# Side-chain swaps in a minibinder against a bacterial morphogenetic protein

The target was a bacterial morphogenetic protein with the sequence: MKERPILFNGAMVRAVLAGTKTQTRRIFKAKNGGVWPNERDLPGMRQILRNCSYGQPGDRLWVRETFAEGIHQMADVNHWAYAADRFGEQQRLGDLWKPSIHMPRAASRLTLEVTGVRVERLQDISEADAQAEGAMPLDPCDHARRSCAEIGCSGPQDYRGGFKALWESINGPGSWEANPWLWVVEFKKTAQGASA

The starting design was a minibinder of 92 residues: GEEFEKFIKDALKLAENFSPEVREKAKKLIDEYYYLLEKYDDLEPLEIRDLEHVLIRRLRYLFLEARKEGKGNVSKETINKFFDKALAGYNQ

Structure prediction before any mutation:
């Protein structure tokens, strides 16, 4: 069992805490001279999956997020505040906010167990998988079902549309149409970040 | 990206309504952001978004505190409107 850091933004953290996010998608990049995914190359696919930088089933991920040290407690610097939480105290932390890449392991409040890893193209995400990403659905449409199909609307609940919006907010305009290969990491929360 | 570079330009323009000390502090916060981008040349998009988020929050605090101290000629409402728009994509 190995333990690695992973960065989540505030929305992702809130979705994990709420129990609605059980997957995360990250862009796949072949390393120098590495193999790109090819479904007809099973040995290559197995090699790719063995080398997942996010780990293997049974490994752990500790979540890094935007944080601050010790608000309102001058003698105890082990108390942490998180930008994902919408407390008034957090709004008063001012310039104490620190980047997630500087978060120490001791400050992390979420530890995840990897339950699966795979590679997929971005646009192959299903409605169910988009929901498992913790995406908020786009507003329900008010179209009749045939009208939805004619104008390209995805229907009454549109988690794929919500995920597309999230994806482009992170990766920029045009990033959905690029339809890259992704790592898909499935996970569950560990019991309060503690292990026996 | 290009959208965040526009935010930085707009934040510097907002800073023109404040004292030279406040403008210099804003520039230093922005310089730190660029330093981290250069120092960590392999950051993933989500990591870059986190650095952007931290900068937005730090600048917001700087301008609100400077206004309270009488160091700027900008309403609290104007400052809040500018930064609430910027933070919408990071706190959802």
């Amino acid at each position: 069992m190995k333990e690695r850091p992973i960065l989540f933004n505030g929305a992702m953290v809130r979705a994990v805490l709420a129990g609605t996010k059980t997957q995360t998608r990250r862009i796949f990049k072949a390393k120098n001279g590495g193999v790109w995914p090819n479904e007809r190359d099973l040995p290559g696919m197995r090699q790719i999956l063995r080398n997942c930088s996010y780990g293997q089933p049974g490994d752990r991920l500790w979540v890094r997020e935007t944080f601050a040290e010790g608000i309102h407690q001058m003698a105890d610097v082990n108390h942490w505040a998180y930008a994902a939480d919408r407390f008034g105290e957090q709004q008063r932390l001012g310039d104490l906010w620190k980047p997630s890449i500087h978060m120490p392991r001791a400050a992390s409040r979420l530890t995840l167990e990897v339950t699966g890893v795979r590679v997929e193209r971005l646009q192959d995400i299903s409605e169910a998988d988009a929901q498992a990403e913790g995406a908020m659905p786009l507003d329900p449409c008010d179209h009749a079902r045939r009208s939805c199909a004619e104008i390209g609307c995805s229907g009454p609940q549109d988690y794929r549309g919500g995920f597309k919006a999230l994806w482009e907010s992170i990766n920029g305009p045009g990033s959905w149409e690029a339809n890259p290969w992704l790592w898909v990491v499935e996970f569950k929360k560990t019991a309060q970040g503690a292990s026996a | 990206g290009e959208e965040f570079e526009k935010f930085i330009k707009d934040a510097l323009k907002l800073a023109e309504n404040f004292s030279p000390e406040v403008r210099e502090k804003a520039k230093k916060l922005i310089d730190e952001y660029y330093y981290l981008l250069e120092k960590y040349d392999d950051l993933e998009p989500l990591e870059i978004r986190d650095l952007e988020h931290v900068l937005i929050r730090r600048l917001r605090y700087l301008f609100l505190e400077a206004r309270k101290e009488g160091k700027g000629n900008v309403s609290k409402e104007t400052i809040n409107k500018f930064f609430d728009k910027a933070l919408a994509g990071y706190n959802q």

In the starting model, the binder met the target mainly through its third helix. The beginning of this helix lay against target Leu7, Met12 and Ile170, its middle faced target Thr66, Pro99 and Ser100, and its later turns reached target Trp97. All structures and outcomes described here were computed by a predictive model, and none was measured in an assay. Each trial made one swap in the binder and was compared with the best design so far.

## 1. Leu46→Asp

Binder Leu46, early in the third helix, rested against target Leu7, Asn9, Met12 and Ile170. Swapping it for aspartate made predicted binding far weaker, and leucine stayed. The variant could not be placed reliably on the target, so its contacts were unknown. A charged carboxylate was probably costly to bury in this largely hydrophobic patch.

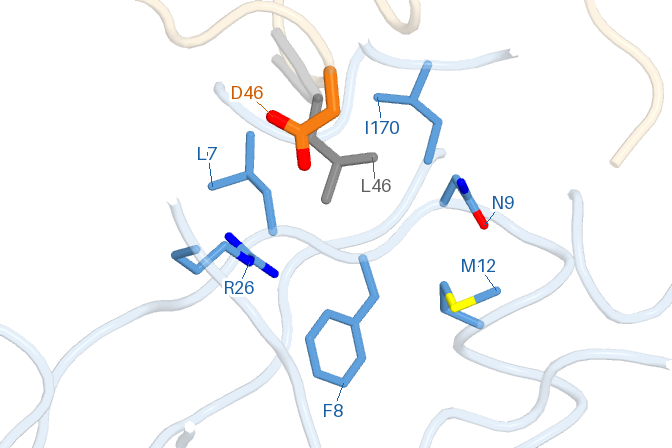
Leu46→Asp, with the old side chain in gray, the new one in orange and target residues, including Leu7, Met12 and Ile170, in blue. Dashes in these pictures mark polar contacts in a single prediction; the description keeps to bonds found in a majority of the models.

## 2. Asp50→Glu

One turn along, binder Asp50 touched target Pro99 and hydrogen-bonded to target Thr66 and to the side chain and backbone of target Ser100. In the glutamate mutant, predicted binding was enhanced, and the swap was carried forward. Glu50 kept these interactions and also reached target Leu7, while binder Glu47 lost target Ile101 and binder Asn91 lost its backbone bond to target Arg14. The extra methylene may have let the carboxylate sit more comfortably among the same partners.

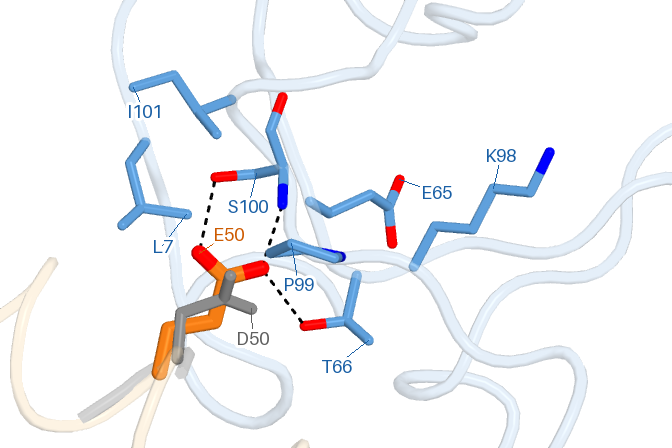
Asp50→Glu with target Leu7, Thr66, Pro99 and Ser100.

## 3. Arg57→Met

Binder Arg57, further along the helix, only grazed target Ala83, Gln90, Gly94 and Trp97. The methionine variant, set against the best design so far, was predicted to be a stronger binder and replaced it. Met57 settled against target Trp97. A flexible, nonpolar side chain probably suited the indole ring better than a charged one with no firm partner.

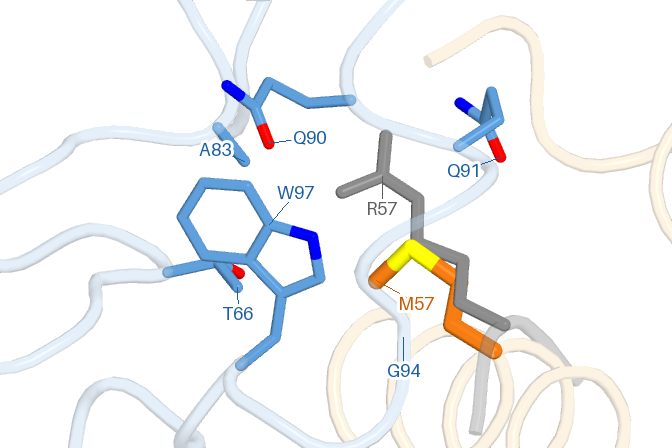
Arg57→Met beside target Ala83, Gln90, Gly94 and Trp97.

## 4. Arg58→Asn

The neighboring binder residue, Arg58, hydrogen-bonded to the backbone of target Trp97. Changing it to asparagine made modelled binding stronger, and this swap joined Glu50 and Met57. Asn58 kept the bond and nestled against target Leu96 and Trp97, while binder Val54 gained contact with target Thr66 and Trp97. The shorter polar side chain may have allowed the helix to seat more closely.

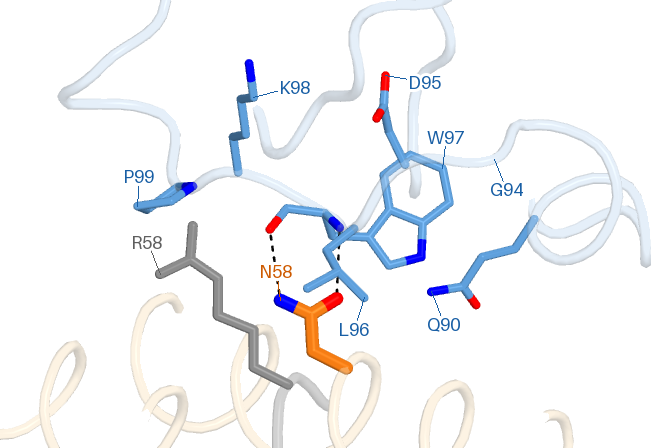
Arg58→Asn with target Leu96, Trp97 and Lys98.

## 5. Asn58→Ile

Binder Asn58, lying against target Leu96 and bonded to the backbone of target Trp97, was next replaced by isoleucine. The mutant's predicted binding was diminished, so asparagine was retained. Ile58 touched target Asp95 instead, and the binder shifted. Its Glu44, Glu47 and Tyr61 found target Tyr54, Arg64 and Gly94, respectively, but its Pro45 left target Ile170 and its Val54 left target Thr66 and Trp97. An isoleucine side chain cannot hydrogen-bond, which plausibly unsettled the helix.

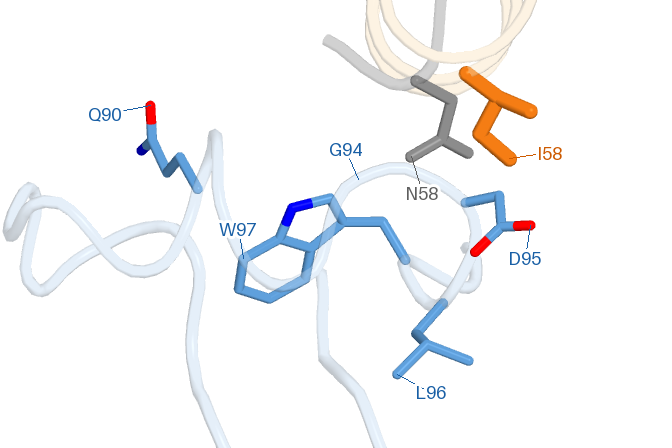
Asn58→Ile near target Asp95, Leu96 and Trp97.

## 6. Gln92→Trp

Gln92, in the loop at the binder's C-terminus, hydrogen-bonded through its backbone to target Arg14. The tryptophan variant was predicted to bind about as well as the best design so far and was not kept. Trp92 leaned on target Asn9 in place of that bond, and binder Pro45 lost contact with target Ile170. The gain and losses may have roughly cancelled.

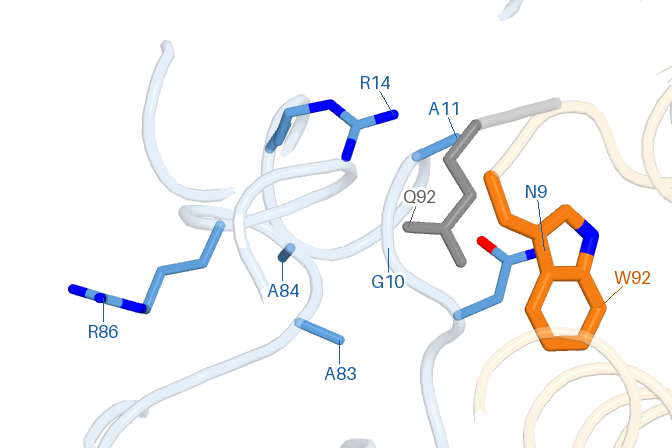
Gln92→Trp with target Asn9, Ala11 and Arg14.

## 7. Gln92→Ile

The same terminal glutamine, with its backbone bond to target Arg14, was then swapped for isoleucine. This made predicted binding essentially no different, and glutamine stayed. Ile92 preserved the bond, and binder Asn91 gained a contact with target Ala11. A bond made by the main chain presumably had little need of the glutamine side chain.

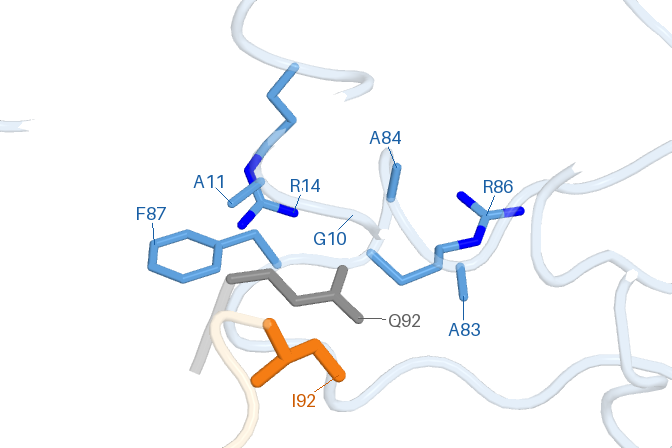
Gln92→Ile beside target Gly10, Ala11 and Arg14.

## 8. Tyr40→Met

Binder Tyr40, in the loop before the third helix, lay against target Ile101. In the methionine mutant, computed binding was preserved, and the swap was not adopted. Met40 touched the same isoleucine, suggesting that this nonpolar contact did not require an aromatic ring.

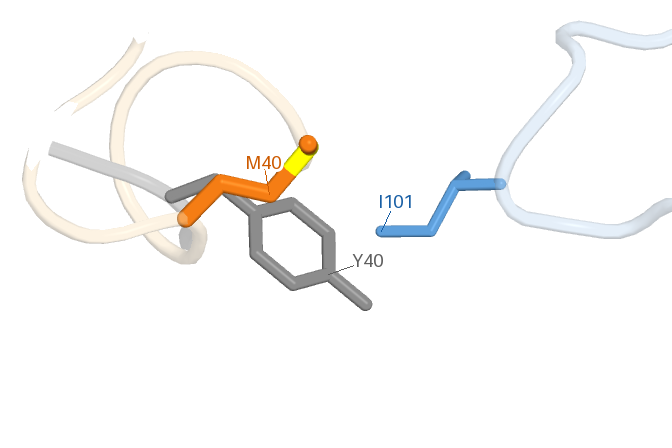
Tyr40→Met next to target Ile101.

## 9. Val54→Phe

Binder Val54 sat midway along the contact helix, against target Thr66, Trp97 and Pro99. The phenylalanine variant was predicted to be a far weaker binder than the best design so far and was discarded. Phe54 touched target Trp97, Lys98 and Pro99, but binder Glu50 lost target Pro99 and its bonds to target Thr66 and the Ser100 backbone. New contacts from binder Leu36, Glu44 and Glu50 to target Pro99, Tyr54 and Asn9, respectively, did not compensate. The ring was probably too large for the space valine had filled.

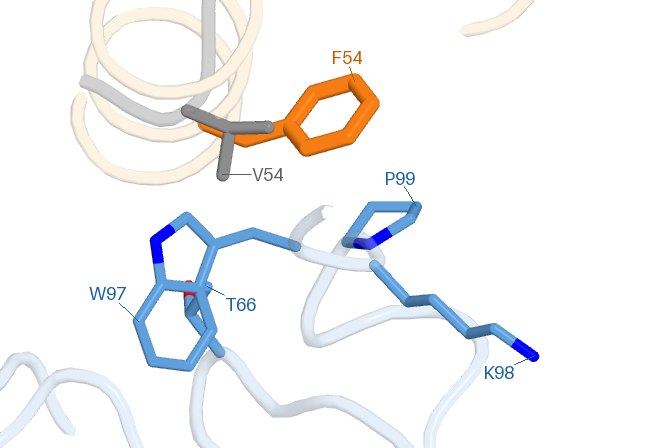
Val54→Phe among target Thr66, Trp97, Lys98 and Pro99.

## 10. Pro45→Asp

Binder Pro45, at the start of the third helix, contacted target Ile170 and Asn171. Swapping it for aspartate left predicted binding about the same, and proline remained. Asp45 kept both partners; binder Tyr61 gained target Leu93 and a bond to the backbone of target Gly94, while binder Val54 lost target Thr66. Proline and aspartate both suit the first turn of a helix, which may explain the tolerance.

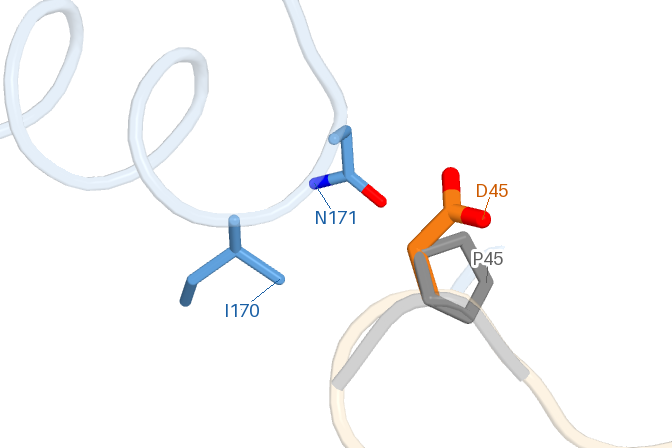
Pro45→Asp with target Ile170 and Asn171.

## 11. Glu50→Pro

Binder Glu50 touched target Leu7 and Pro99 and hydrogen-bonded to target Thr66 and Ser100. In the proline mutant, predicted binding was roughly preserved, and glutamate stayed. Pro50 touched only target Asn9. Binder Leu46 lost target Leu7 and Asn9, binder Leu36 replaced Val54 against target Pro99, and binder Glu44 reached target Arg26 and the backbone of target Ile27. The contacts did not readily explain why losing glutamate's bonds and placing proline in a helix cost so little.

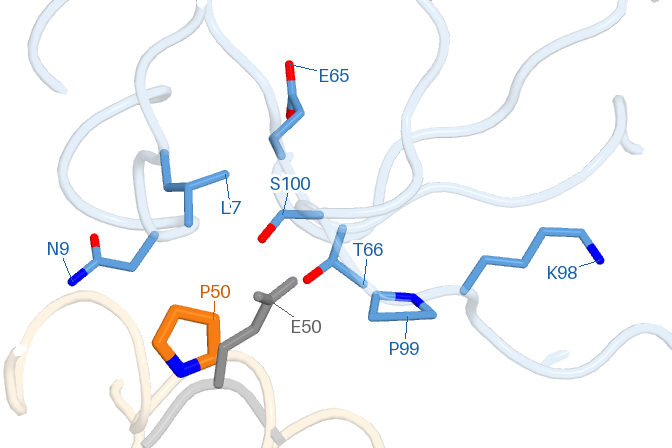
Glu50→Pro near target Asn9, Thr66, Pro99 and Ser100.

## 12. Tyr61→Trp

Binder Tyr61, late in the third helix, rested on target Gln91 and Leu96. Set against the best design so far, the tryptophan variant was an equivalent binder in the prediction and was not kept. Trp61 held on to target Leu96 and exchanged target Gln91 for Gln90. The larger ring apparently offered much the same useful surface.

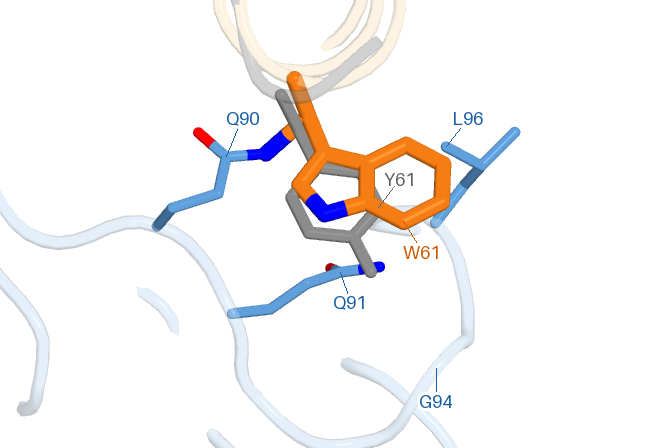
Tyr61→Trp with target Gln90, Gln91 and Leu96.

## 13. Gln92→Tyr

Binder Gln92, whose backbone bonded to target Arg14, was replaced by tyrosine. The swap made no appreciable difference to modelled binding and was set aside. Like tryptophan, Tyr92 gave up the bond and lay against target Asn9, suggesting that the chain end could adopt either arrangement at little cost.

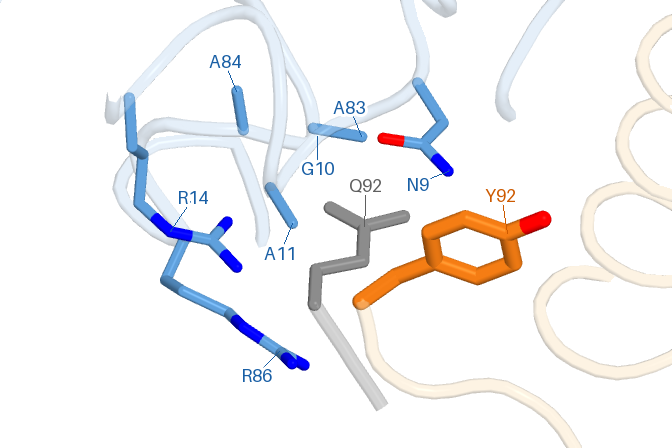
Gln92→Tyr beside target Asn9, Ala11 and Arg14.

## 14. Asn58→Trp

Binder Asn58, which fitted against target Leu96 and Trp97 and bonded to the latter's backbone, was swapped for tryptophan. Predicted binding of the mutant was greatly diminished, and asparagine stayed. Trp58 still made the bond but lost the close packing. Binder Val54 came away from target Thr66 and Trp97, and binder Tyr61 moved from target Leu96 to Gly94. As with arginine, the bond alone seemed insufficient when a large side chain made it.

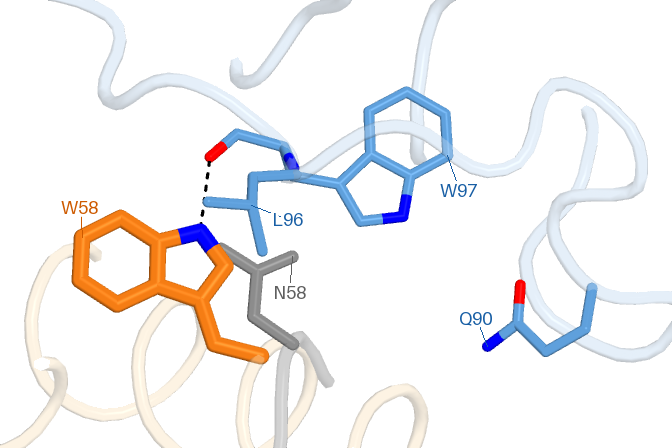
Asn58→Trp with target Gln90, Leu96 and Trp97.

## 15. Lys68→Leu

Binder Lys68, toward the far end of the third helix, had no persistent contact with the target. The leucine variant was predicted to match the best design so far and was not adopted. Leu68 found no lasting partner either, so the position probably lay outside the interface.

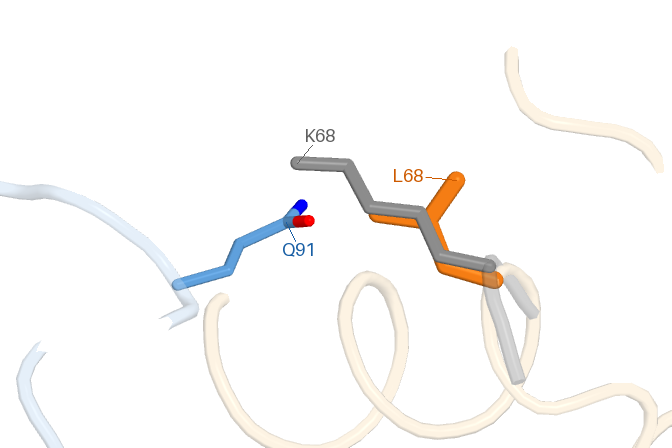
Lys68→Leu shown with target Gln91.

## 16. Arg49→Thr

Binder Arg49, early in the same helix, touched target Ile170 and hydrogen-bonded to the backbone of target Ser169. Swapping it for threonine left predicted binding much as it was, and arginine remained. Thr49 kept the isoleucine contact without the bond, which perhaps added little because water could take its place.

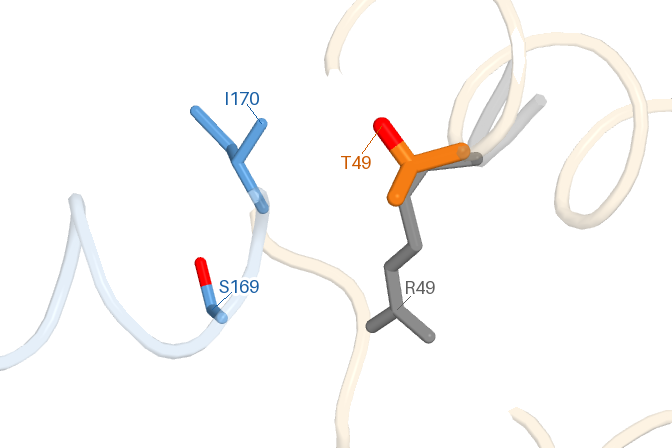
Arg49→Thr next to target Ser169 and Ile170.

## 17. Tyr61→Thr

Binder Tyr61, in contact with target Gln91 and Leu96, was changed to threonine. The mutant's computed binding was preserved, and tyrosine was retained. Thr61 touched only target Leu96. All three residues tried here reached that leucine, so a ring appeared dispensable.

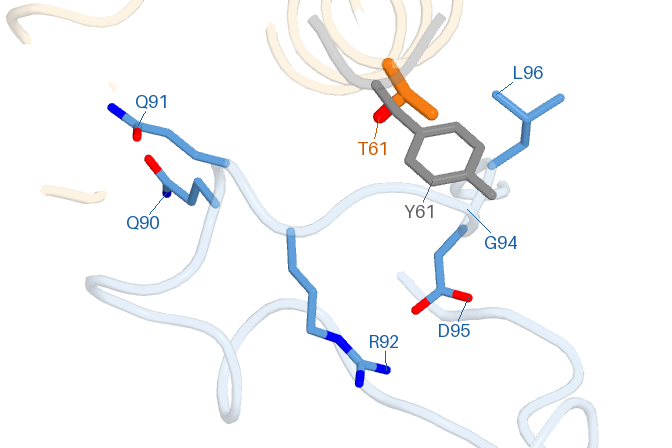
Tyr61→Thr near target Gln91, Arg92 and Leu96.

## 18. Glu47→Ile

Binder Glu47, near the start of the third helix, lay against target Leu7. The isoleucine variant was predicted to be about equivalent to the best design so far and was not carried forward. Ile47 also touched target Leu7, and binder Tyr61 gained target Arg92, but binder Leu46 lost target Leu7 and binder Val54 lost target Thr66 and Pro99. Those losses may have offset any benefit of a more hydrophobic side chain.

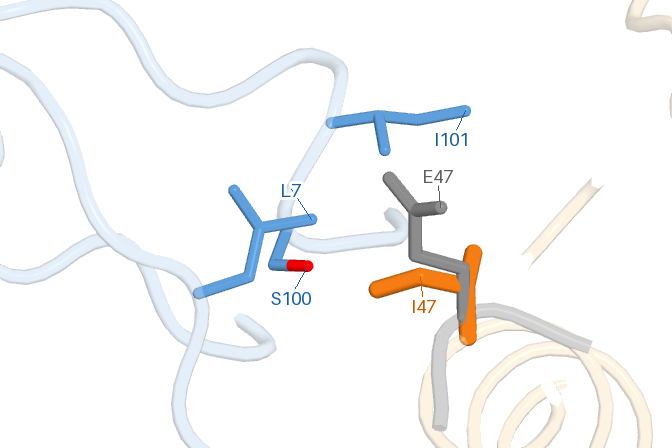
Glu47→Ile with target Leu7, Ser100 and Ile101.

## The best design and what the target favored

The best design overall combined Asp50→Glu, Arg57→Met and Arg58→Asn, and was predicted to bind far more strongly than the start.

Its sequence was: GEEFEKFIKDALKLAENFSPEVREKAKKLIDEYYYLLEKYDDLEPLEIRELEHVLIMNLRYLFLEARKEGKGNVSKETINKFFDKALAGYNQ

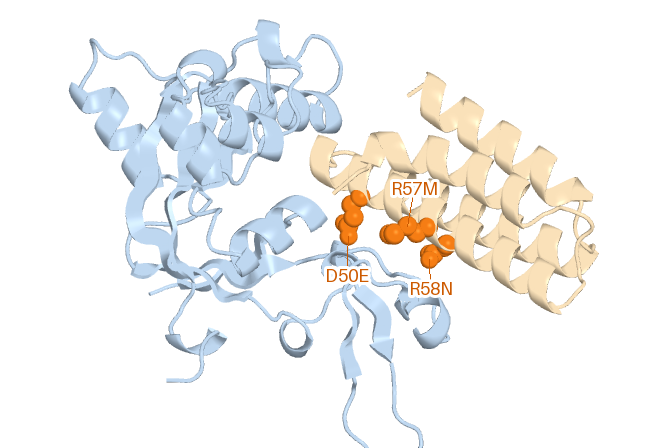
The final complex, with the target in pale blue, the binder in pale orange and the side chains of binder Glu50, Met57 and Asn58 as orange spheres.

The predictions favored a helix seated closely between the target's Leu7, Met12 and Ile170 patch and its Leu96 to Ser100 segment. On the binder, they preferred hydrophobic leucine at 46, compact valine at 54, nonpolar methionine at 57 against target Trp97, and at 58 a small polar residue, asparagine, that both fitted snugly and bonded to the target backbone. At 50, glutamate was preferred to aspartate, although the proline result indicated that its hydrogen bonds were not indispensable.

Binder positions 40, 45, 47, 49, 61, 68 and 92 tolerated the swaps tried without a clear predicted gain. The predictions argued against isoleucine at 58, and most strongly against a negative charge at 46 or a bulky aromatic ring at 54 or 58.